The starting design was a nanobody set against a helical face of the small ribosomal subunit protein bS6 from Desulfuromonas. Nothing was tested at the bench, so all structures and effects on binding described here are a model's predictions.

Target sequence: MRTYETIYIVHPEIVGDGYQAIVEKFKGILEGLKANVLKVDEWGTRKLAYPVKKQGRGTYVLMAYEAAADVIAELERRMRINENVIKFQTVLLENGYQETVPAAGETEGAEDVEEEVEDNE

Starting nanobody, numbered sequentially along the chain: EVQLVESGGGLVQPGGSLRLSCTASGMTSRFLFMGWYRQAPGNQRELAATISYSDKAFYADSVKGRFTISRDKNTVYLQMNSLKPEDTAVYYCHLDLLPPGSDEVDYWGQGTQVTVSS

The two are predicted to dock like this:
């Protein structure tokens, strides 16, 4: 059992219950493969650094989990065949899962707090 | 091996109600999703409602607020209220299984006709 992090990107047109069903699907696949799901973190729709499948935007979801190595192959196979998943990547967390405190709430500087620069154009 | 037994359906007036049921047997693992897709003549089969392995319900926008899916063991029910002529379709029970018993092969019932006559 090793700790992995998979980030996948859902097509930006998939919203609402359609999007939530995709999140539920991959969490369920991990659990059915006897992975221990540590976190499912939804980052929302974001601009892509480069177009993927002709999309300039995508909806990011991160899953952190403990699993046997063969679980990754099946998870990625299922993502590869899902038409609503435009990209995915899995990395091994060599030091295991490090519980992340809410980083935005940890800074004392004004720079982290809601950076609401007024306006302008 | 996997069998889906559907019941319910029929002819109702606009504004009426129907209740569909579907019972799954012969499954090699627990379900991932179980619910209904529907197909009107000349159209593609589309999701109506589905319930997940963790009992979360998901609905097409066109039926949200009018349809309610629920589960009792390996049987799911679709309560269809405030039916409209647009809901006229064949409703197919759909089953997707949790790994390891799934090869990405969806299981489908024989279909149940629902007709809402205006």
């Amino acid at each position: 059992m090793r700790t992995y992090e998979t980030i996948y990107i859902v097509h930006p047109e998939i919203v609402g219950d359609g999007y939530q069903a995709i999140v539920e699907k991959f969490k369920g696949i991990l659990e059915g493969l006897k992975a221990n799901v540590l976190k499912v973190d939804e980052w929302g729709t974001r601009k892509l650094a480069y177009p993927v499948k002709k999309q300039g935007r995508g909806t990011y979801v991160l899953m952190a989990y403990e699993a046997a190595a063969d679980v990754i192959a099946e998870l990625e196979r299922r993502m590869r065949i899902n038409e609503n998943v435009i990209k995915f990547q899995t990395v091994l967390l060599e030091n295991g899962y490090q519980e992340t405190v809410p980083a935005a709430g940890e800074t004392e500087g004004a720079e982290d707090v809601e950076e609401e620069v007024e306006d302008n154009e | 091996e996997v069998q889906l037994v559907e019941s319910g359906g029929g002819l109702v007036q606009p504004g009426g109600s129907l209740r569909l049921s579907c019972t799954a047997s012969g499954m090699t693992s627990r379900f991932l999703f179980m619910g209904w897709y529907r197909q009107a003549p000349g159209n593609q089969r589309e999701l109506a409602a589905t319930i997940s392995y963790s009992d979360k319900a998901f609905y097409a926008d066109s039926v949200k607020g009018r349809f309610t899916i629920s589960r009792d063991k390996n049987t799911v029910y679709l309560q269809m209220n405030s039916l409209k002529p647009e809901d006229t379709a064949v409703y197919y029970c759909h089953l997707d299984l949790l790994p390891p018993g799934s090869d990405e092969v969806d299981y489908w019932g024989q279909g149940t006709q629902v007709t809402v006559s205006s």

The nanobody's CDR1 and CDR2 lay along the target helix spanning D17 to L33. Binder residues F33 and F58 rested around target A21, while S52, S54 and K56 converged on target E24. CDR3 covered the end of that helix and formed salt bridges to target K25 and R78. Each trial edited the nanobody and was compared with the baseline, the best design up to that point.

## Trial 1

S54T/V105Y altered a CDR2 serine hydrogen-bonded to target E24 and a CDR3 valine with no steady contact. The variant was expected to be a stronger binder and became the baseline. T54 kept the hydrogen bond, and Y105 lay against target R78. Aromatic rings pair well with arginine, which may explain the gain.

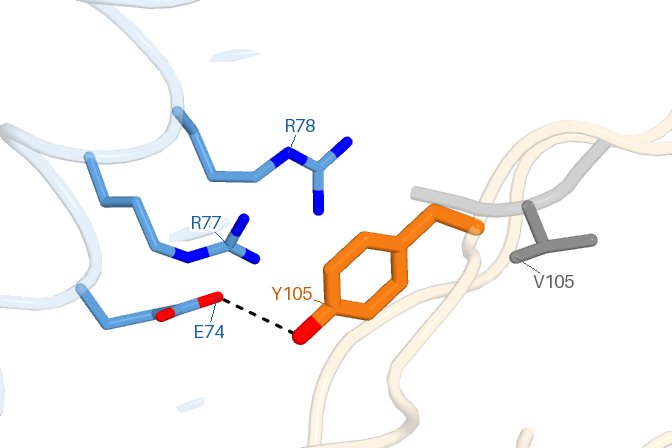
V105Y beside target E74, R77 and R78, with the old side chain gray, the new one orange and target residues blue. Throughout, dashed lines are the polar contacts of just the one model drawn; some don't hold up in repeat predictions, and the text doesn't count them.

## Trial 2

F58V/Y59F/L98N changed the ring covering target D17, Q20, A21 and E24, a tyrosine whose backbone bonded to D17, and a leucine against target G32. The modelled interaction became much weaker, and no reliable pose emerged. Shrinking F58 and making position 98 polar probably removed nonpolar packing at both ends of the helix.

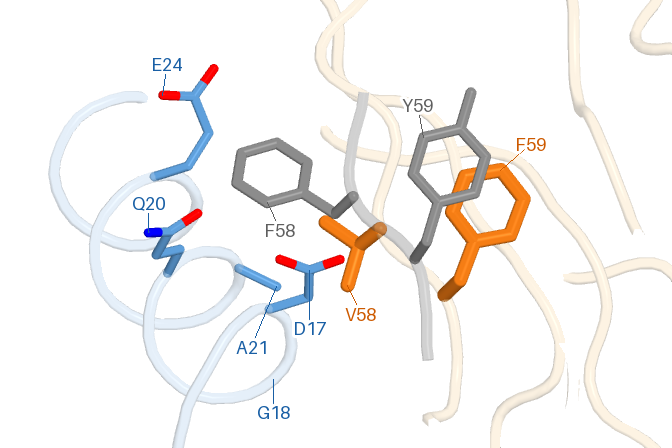
F58V/Y59F near target D17, Q20, A21 and E24.

## Trial 3

L32I/S52A/Y53R involved a leucine on target K25, G28 and I29, a serine bonded to E24, and a tyrosine bonded to E31 and the G28 backbone. By the model, binding became far less likely. The binder's placement was uncertain, but losing both a hydroxyl and a flat ring here was plausibly costly.

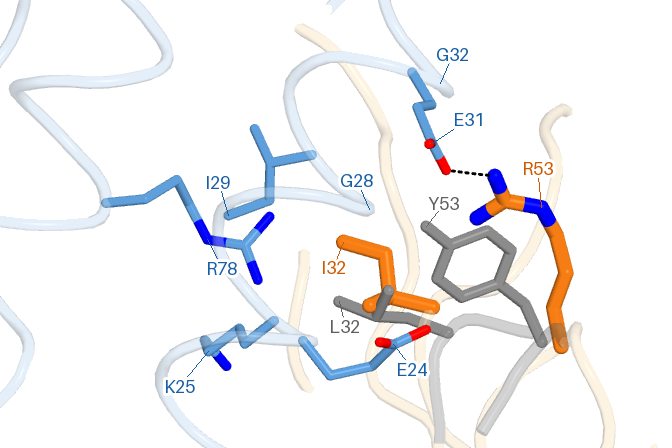
L32I/Y53R near target E24, G28, I29 and E31.

## Trial 4

R30K/Y53W replaced a CDR1 arginine without steady contacts and the same tyrosine over target E24, G28 and E31. A much weaker binder was expected. K30 found no partner, and W53 touched G28 and E31 but made no hydrogen bonds, suggesting that the larger ring was poorly seated in this variant.

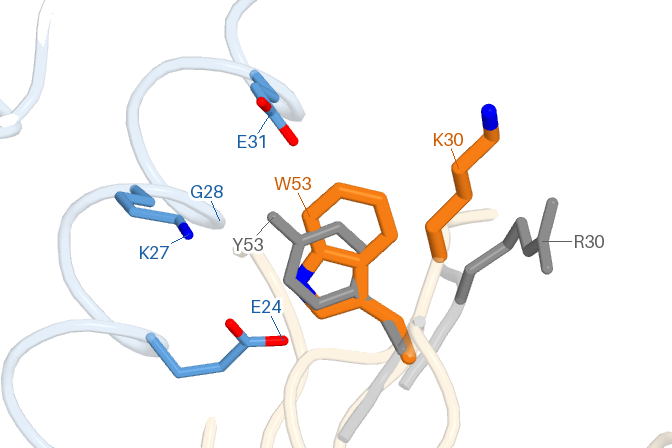
R30K/Y53W with target E24, K27, G28 and E31.

## Trial 5

Y53H/F58K/D96Q changed both of those CDR2 rings, over target G28 and A21, and the aspartate pairing with target K25 and R78. The modelled interaction weakened sharply, leaving no trustworthy pose. Reduced aromatic surface and the missing negative charge could each have contributed.

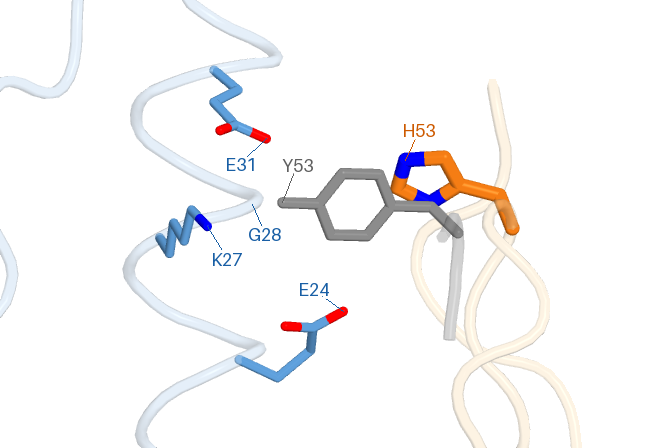
Y53H overlaid on the baseline pose, with target E24, G28 and E31.

## Trial 6

R30K/K56R/P99L edited the uninvolved arginine, a lysine paired with target E24, and a proline on target I29 and L33. This variant was more likely to bind, by the model, and became the baseline.

K30 now bonded to the target G32 backbone, and R56 preserved the salt bridge. L99 only grazed target E74 and R77, but binder L98 gained target L33, while P100 and the G101 backbone reached E74. Binder L32 lost its contact with K25. Removing the proline may have let CDR3 settle against the target's second helix.

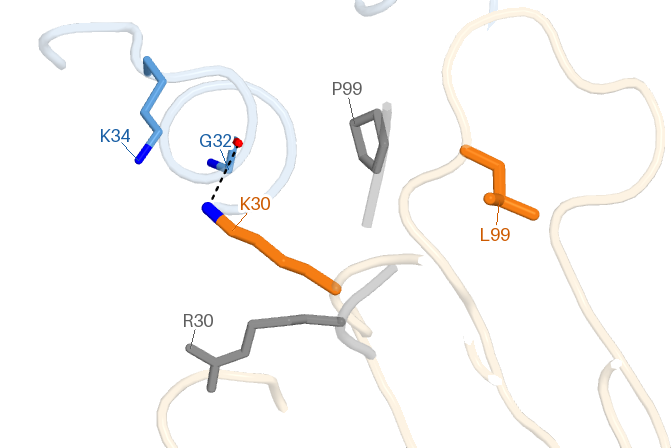
R30K/P99L with target G32 and K34, the old binder overlaid on the new pose.

## Trial 7

K30R/L32W/D96Y changed the lysine bonded to target G32, the leucine on G28 and I29, and the aspartate bridging K25 and R78. The result was expected to bind far more weakly and could not be placed reliably. Two bulky rings may have crowded the interface, and one also displaced a useful charge.

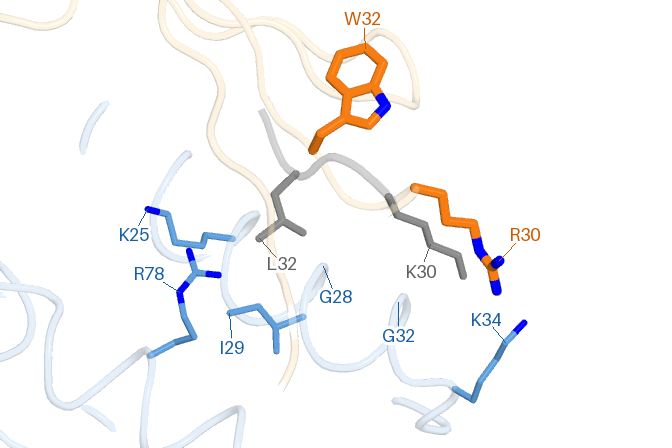
K30R/L32W overlaid on the baseline pose, near target G28, I29 and G32.

## Trial 8

Y53W/T54S/L99K revisited the tyrosine over target G28, the threonine bonded to E24, and the leucine grazing E74 and R77. The modelled interaction grew stronger, and the variant became the baseline.

W53 spread across target E24, K27, G28 and E31 and hydrogen-bonded to E24, including its backbone. S54 kept its bond to E24, and the K99 backbone bonded to R77. Glycine leaves room on a helix for a broad ring, but the contrast with trial 4 suggests that tryptophan depended on its surroundings, perhaps including the smaller residue at 54.

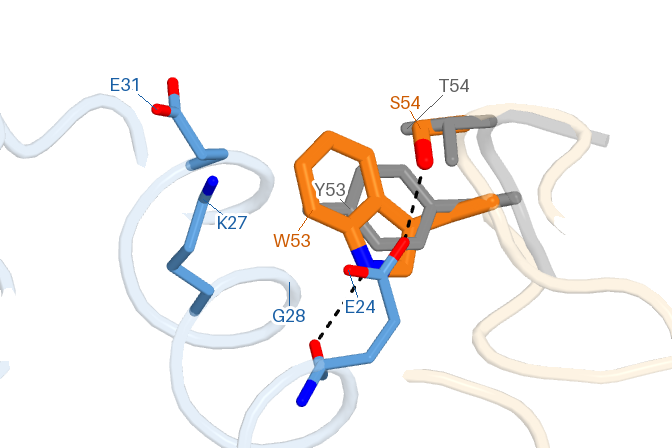
Y53W/T54S with target E24, K27, G28 and E31.

## Trial 9

W53Y/S102A/Y105G changed that tryptophan, a serine whose backbone bonded to target R77, and the tyrosine on target R78 and I81. A weaker binder was expected. A102 retained the backbone bond, but Y53 did not reach K27, G105 had no steady contact, and K30 lost its bond to target G32. Reduced aromatic coverage was a likely cause.

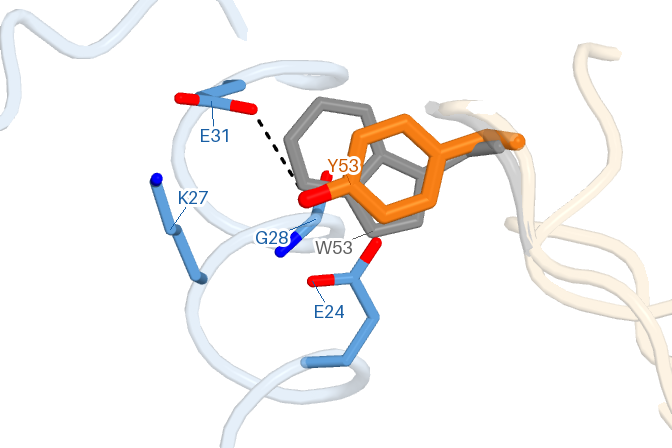
W53Y with target E24, K27, G28 and E31.

## Trial 10

K30Y/F33Y/F58Y placed tyrosines at the lysine bonded to target G32 and the two phenylalanines around A21 and E24. Binding was much less likely, by the model. Y30 rested on G32 without the hydrogen bond, Y33 added a bond to the A21 backbone, and Y58 lost E24. These modest changes did not readily explain so large a drop.

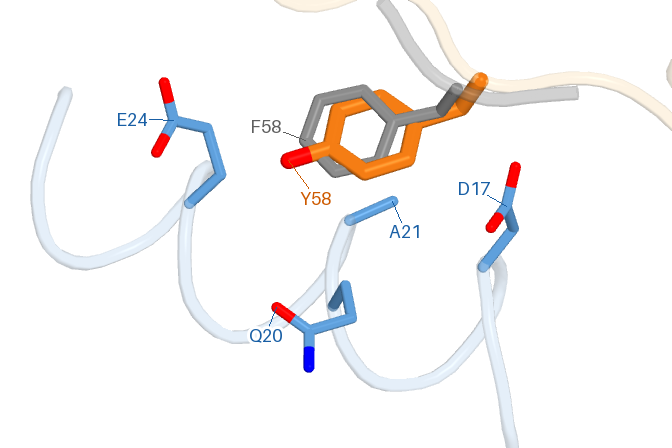
F58Y with target D17, Q20, A21 and E24.

## Trial 11

W53R/D103E replaced the ring over target G28 and lengthened the aspartate paired with target R77. The modelled interaction weakened. R53 held no steady contact despite the nearby glutamates, and E103 barely reached R77. Shape and reach seemed to matter as well as charge.

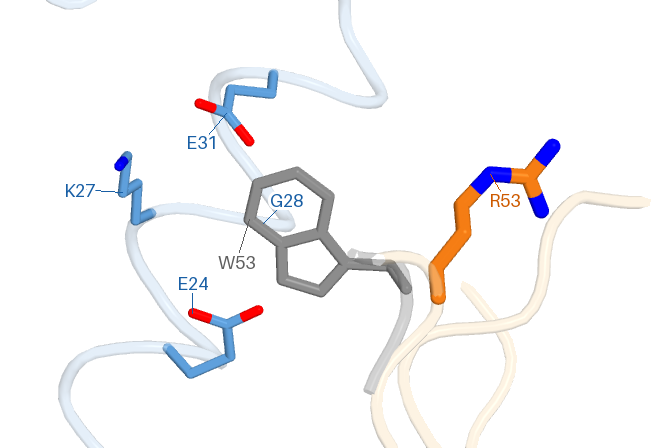
W53R with target E24, K27, G28 and E31.

## Trial 12

A57P/L98G/S102N altered an alanine brushing target D17, the leucine on target I29, G32 and L33, and the serine backbone-bonded to R77. The variant was expected to be a far weaker binder, with no dependable pose. Glycine probably left a hydrophobic patch uncovered, although proline could also have distorted CDR2.

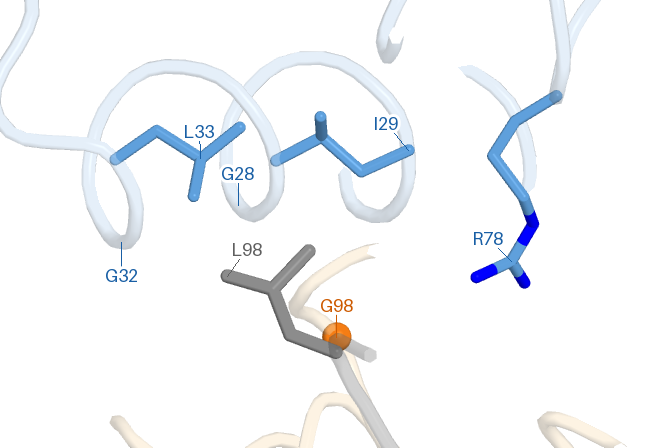
L98G overlaid on the baseline pose, with target I29, G32 and L33.

## Trial 13

F58K/L97Q changed the ring spanning target D17 to E24 and a leucine whose backbone bonded to R78. By the model, the chance of binding fell steeply, and the pose was unresolved. Lysine probably could not replace the ring's flat surface, even with acidic target residues close by.

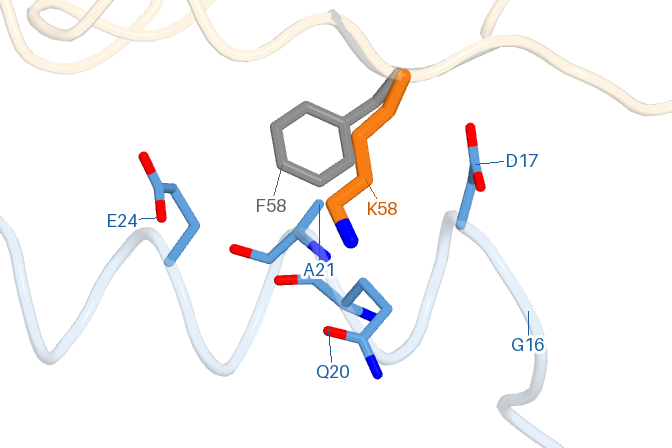
F58K overlaid on the baseline pose, with target D17, Q20, A21 and E24.

## Trial 14

W53Y/P100R edited the tryptophan spanning target E24 to E31 and the proline on target E74. The modelled interaction became weaker. R100 reached target L33 and formed a salt bridge with D70, and R56 added packing on E24. However, Y53 covered less of the helix, and the bonds from K30 to G32 and from G101 to E74 disappeared, apparently outweighing the gains.

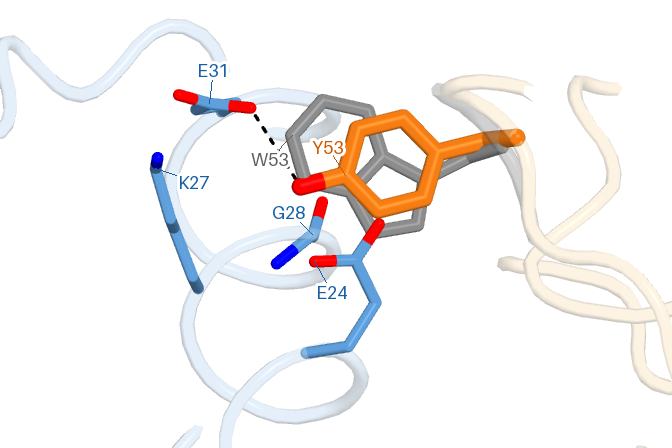
W53Y with target E24, K27, G28 and E31.

## Trial 15

P100Y/S102D/D103Q changed the proline on target E74 and two residues holding R77. The variant was less likely to bind, by the model. Y100 engaged target L33 and D70, but D102 and Q103 had no steady partners, and K30 and G101 again lost their bonds. The loop seemed to have traded its hold on the second helix for poorer contacts.

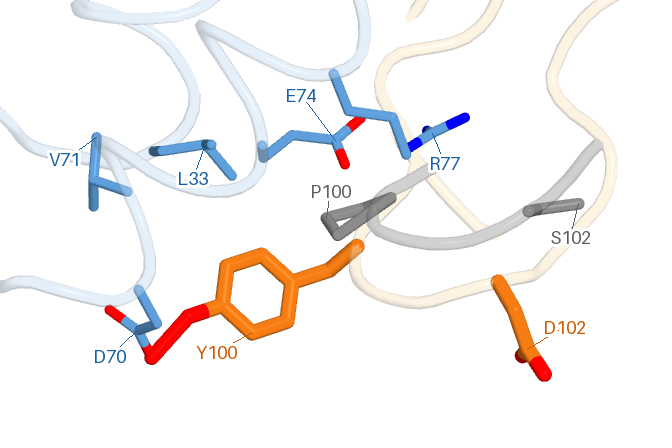
P100Y/S102D near target L33, D70, E74 and R77.

## Trial 16

S52D/F58R/D103Q replaced the serine bonded to target E24, the ring over A21, and the aspartate paired with R77. Much weaker binding was expected, and no convincing pose was found. An aspartate beside E24 would probably be repelled, compounding the loss of a ring and a salt bridge.

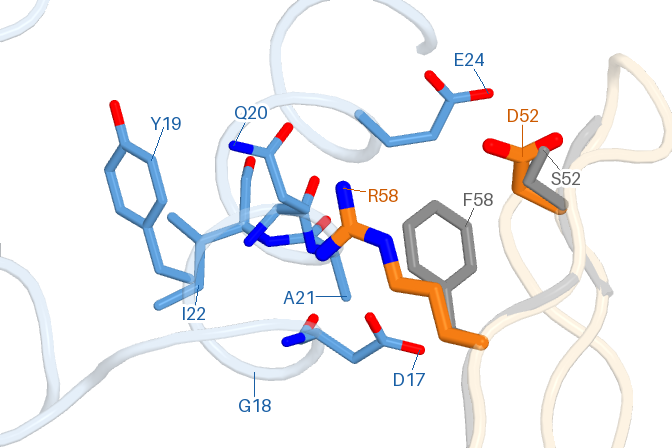
S52D/F58R overlaid on the baseline pose, near target D17, A21 and E24.

## Trial 17

F33D/W53H/D96W changed the ring on target A21, E24 and K25, the ring over G28, and the aspartate between K25 and R78. The modelled interaction was far weaker and its geometry uncertain. The edits put charge where a nonpolar ring had packed and bulk where a charge had paired, and either may have been damaging.

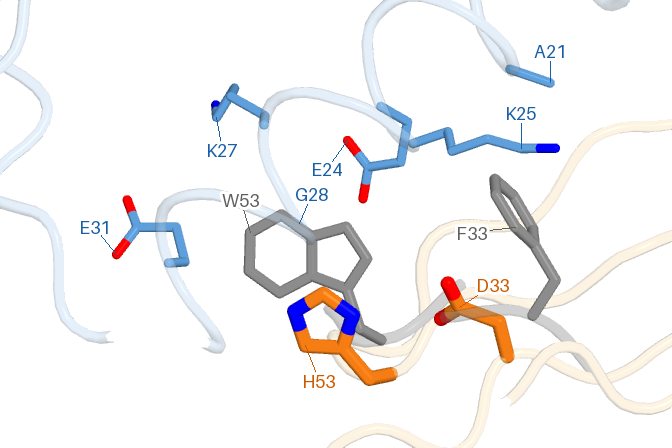
F33D/W53H overlaid on the baseline pose, near target A21, E24, K25 and G28.

## Trial 18

F33D/W53Y/K99G altered the same two rings and the lysine backbone-bonded to target R77. By the model, this variant was far less likely to bind. D33 scarcely touched target K25, Y53 missed K27, and G99 lost R77. Binder F31 and L98 gained contacts, but binder K30 and L32 lost theirs, suggesting that CDR1 had shifted without its phenylalanine at 33.

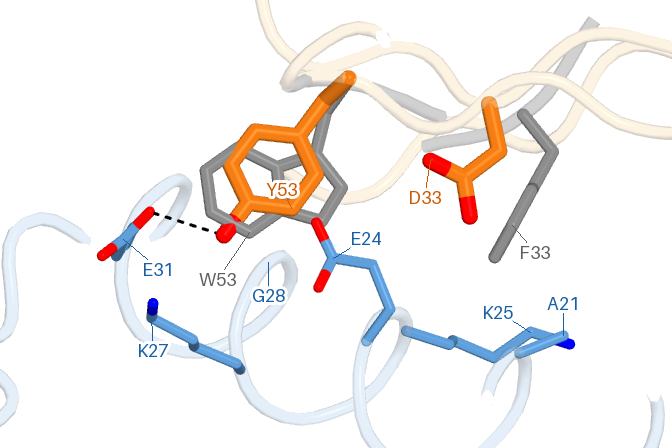
F33D/W53Y near target A21, E24, K25 and G28.

## Trial 19

Y59G/L97F/G101T changed three residues whose backbones bonded to target D17, R78 and E74, respectively. A much weaker binder was expected. G59 kept its bond, but F97 only brushed R78, T101 lost E74, and K30 let go of target G32. The larger side chains may have disturbed the CDR3 shape that those bonds required.

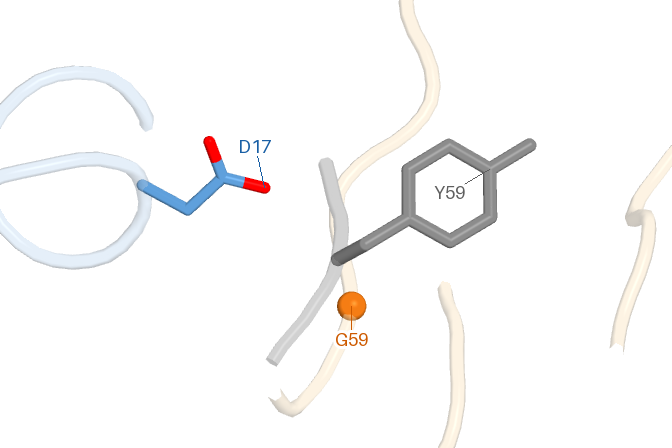
Y59G with target D17.

## The resulting design

The best design overall came from trial 8. It carried R30K/Y53W/K56R/P99K/V105Y relative to the start, position 54 having returned to serine. It had a confidently modelled interface and was expected to be a much stronger binder than the starting nanobody.

Final sequence: EVQLVESGGGLVQPGGSLRLSCTASGMTSKFLFMGWYRQAPGNQRELAATISWSDRAFYADSVKGRFTISRDKNTVYLQMNSLKPEDTAVYYCHLDLLKPGSDEYDYWGQGTQVTVSS

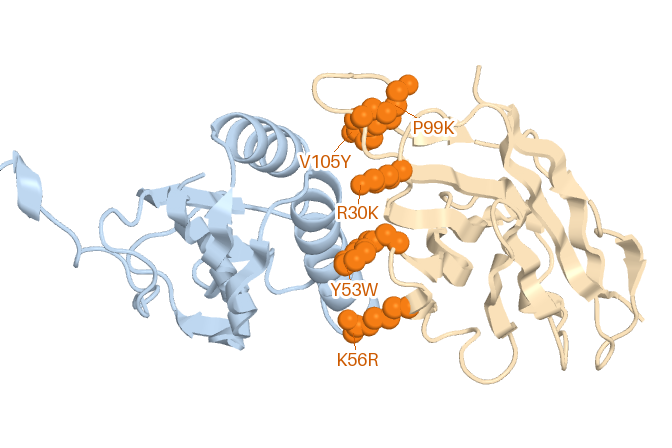
The final complex, with the target pale blue, the binder pale orange and side chains that differ from the start as orange spheres.

## What the predictions favored

Because edits always came in groups, the preferences at single positions remain inferences. Along the target's first helix, the predictions favored phenylalanines at binder positions 33 and 58 around A21, tryptophan at 53 over G28 when accompanied by S54, and leucines at 32 and 98 near I29. Target E24 suited serines at 52 and 54 and a positive residue at 56, while the target G32 backbone accepted a bond from K30.

In CDR3, the predictions favored aspartates at 96 and 103 against target K25, R77 and R78, a tyrosine at 105 over R78 and I81, and a loop shape, including P100 and G101, that let the backbone bond to the second helix. They argued against putting charged or small residues in place of the aromatic rings, stripping the side chain from L98, removing the charge at 96, or reaching for target D70 at the expense of E74 and R77.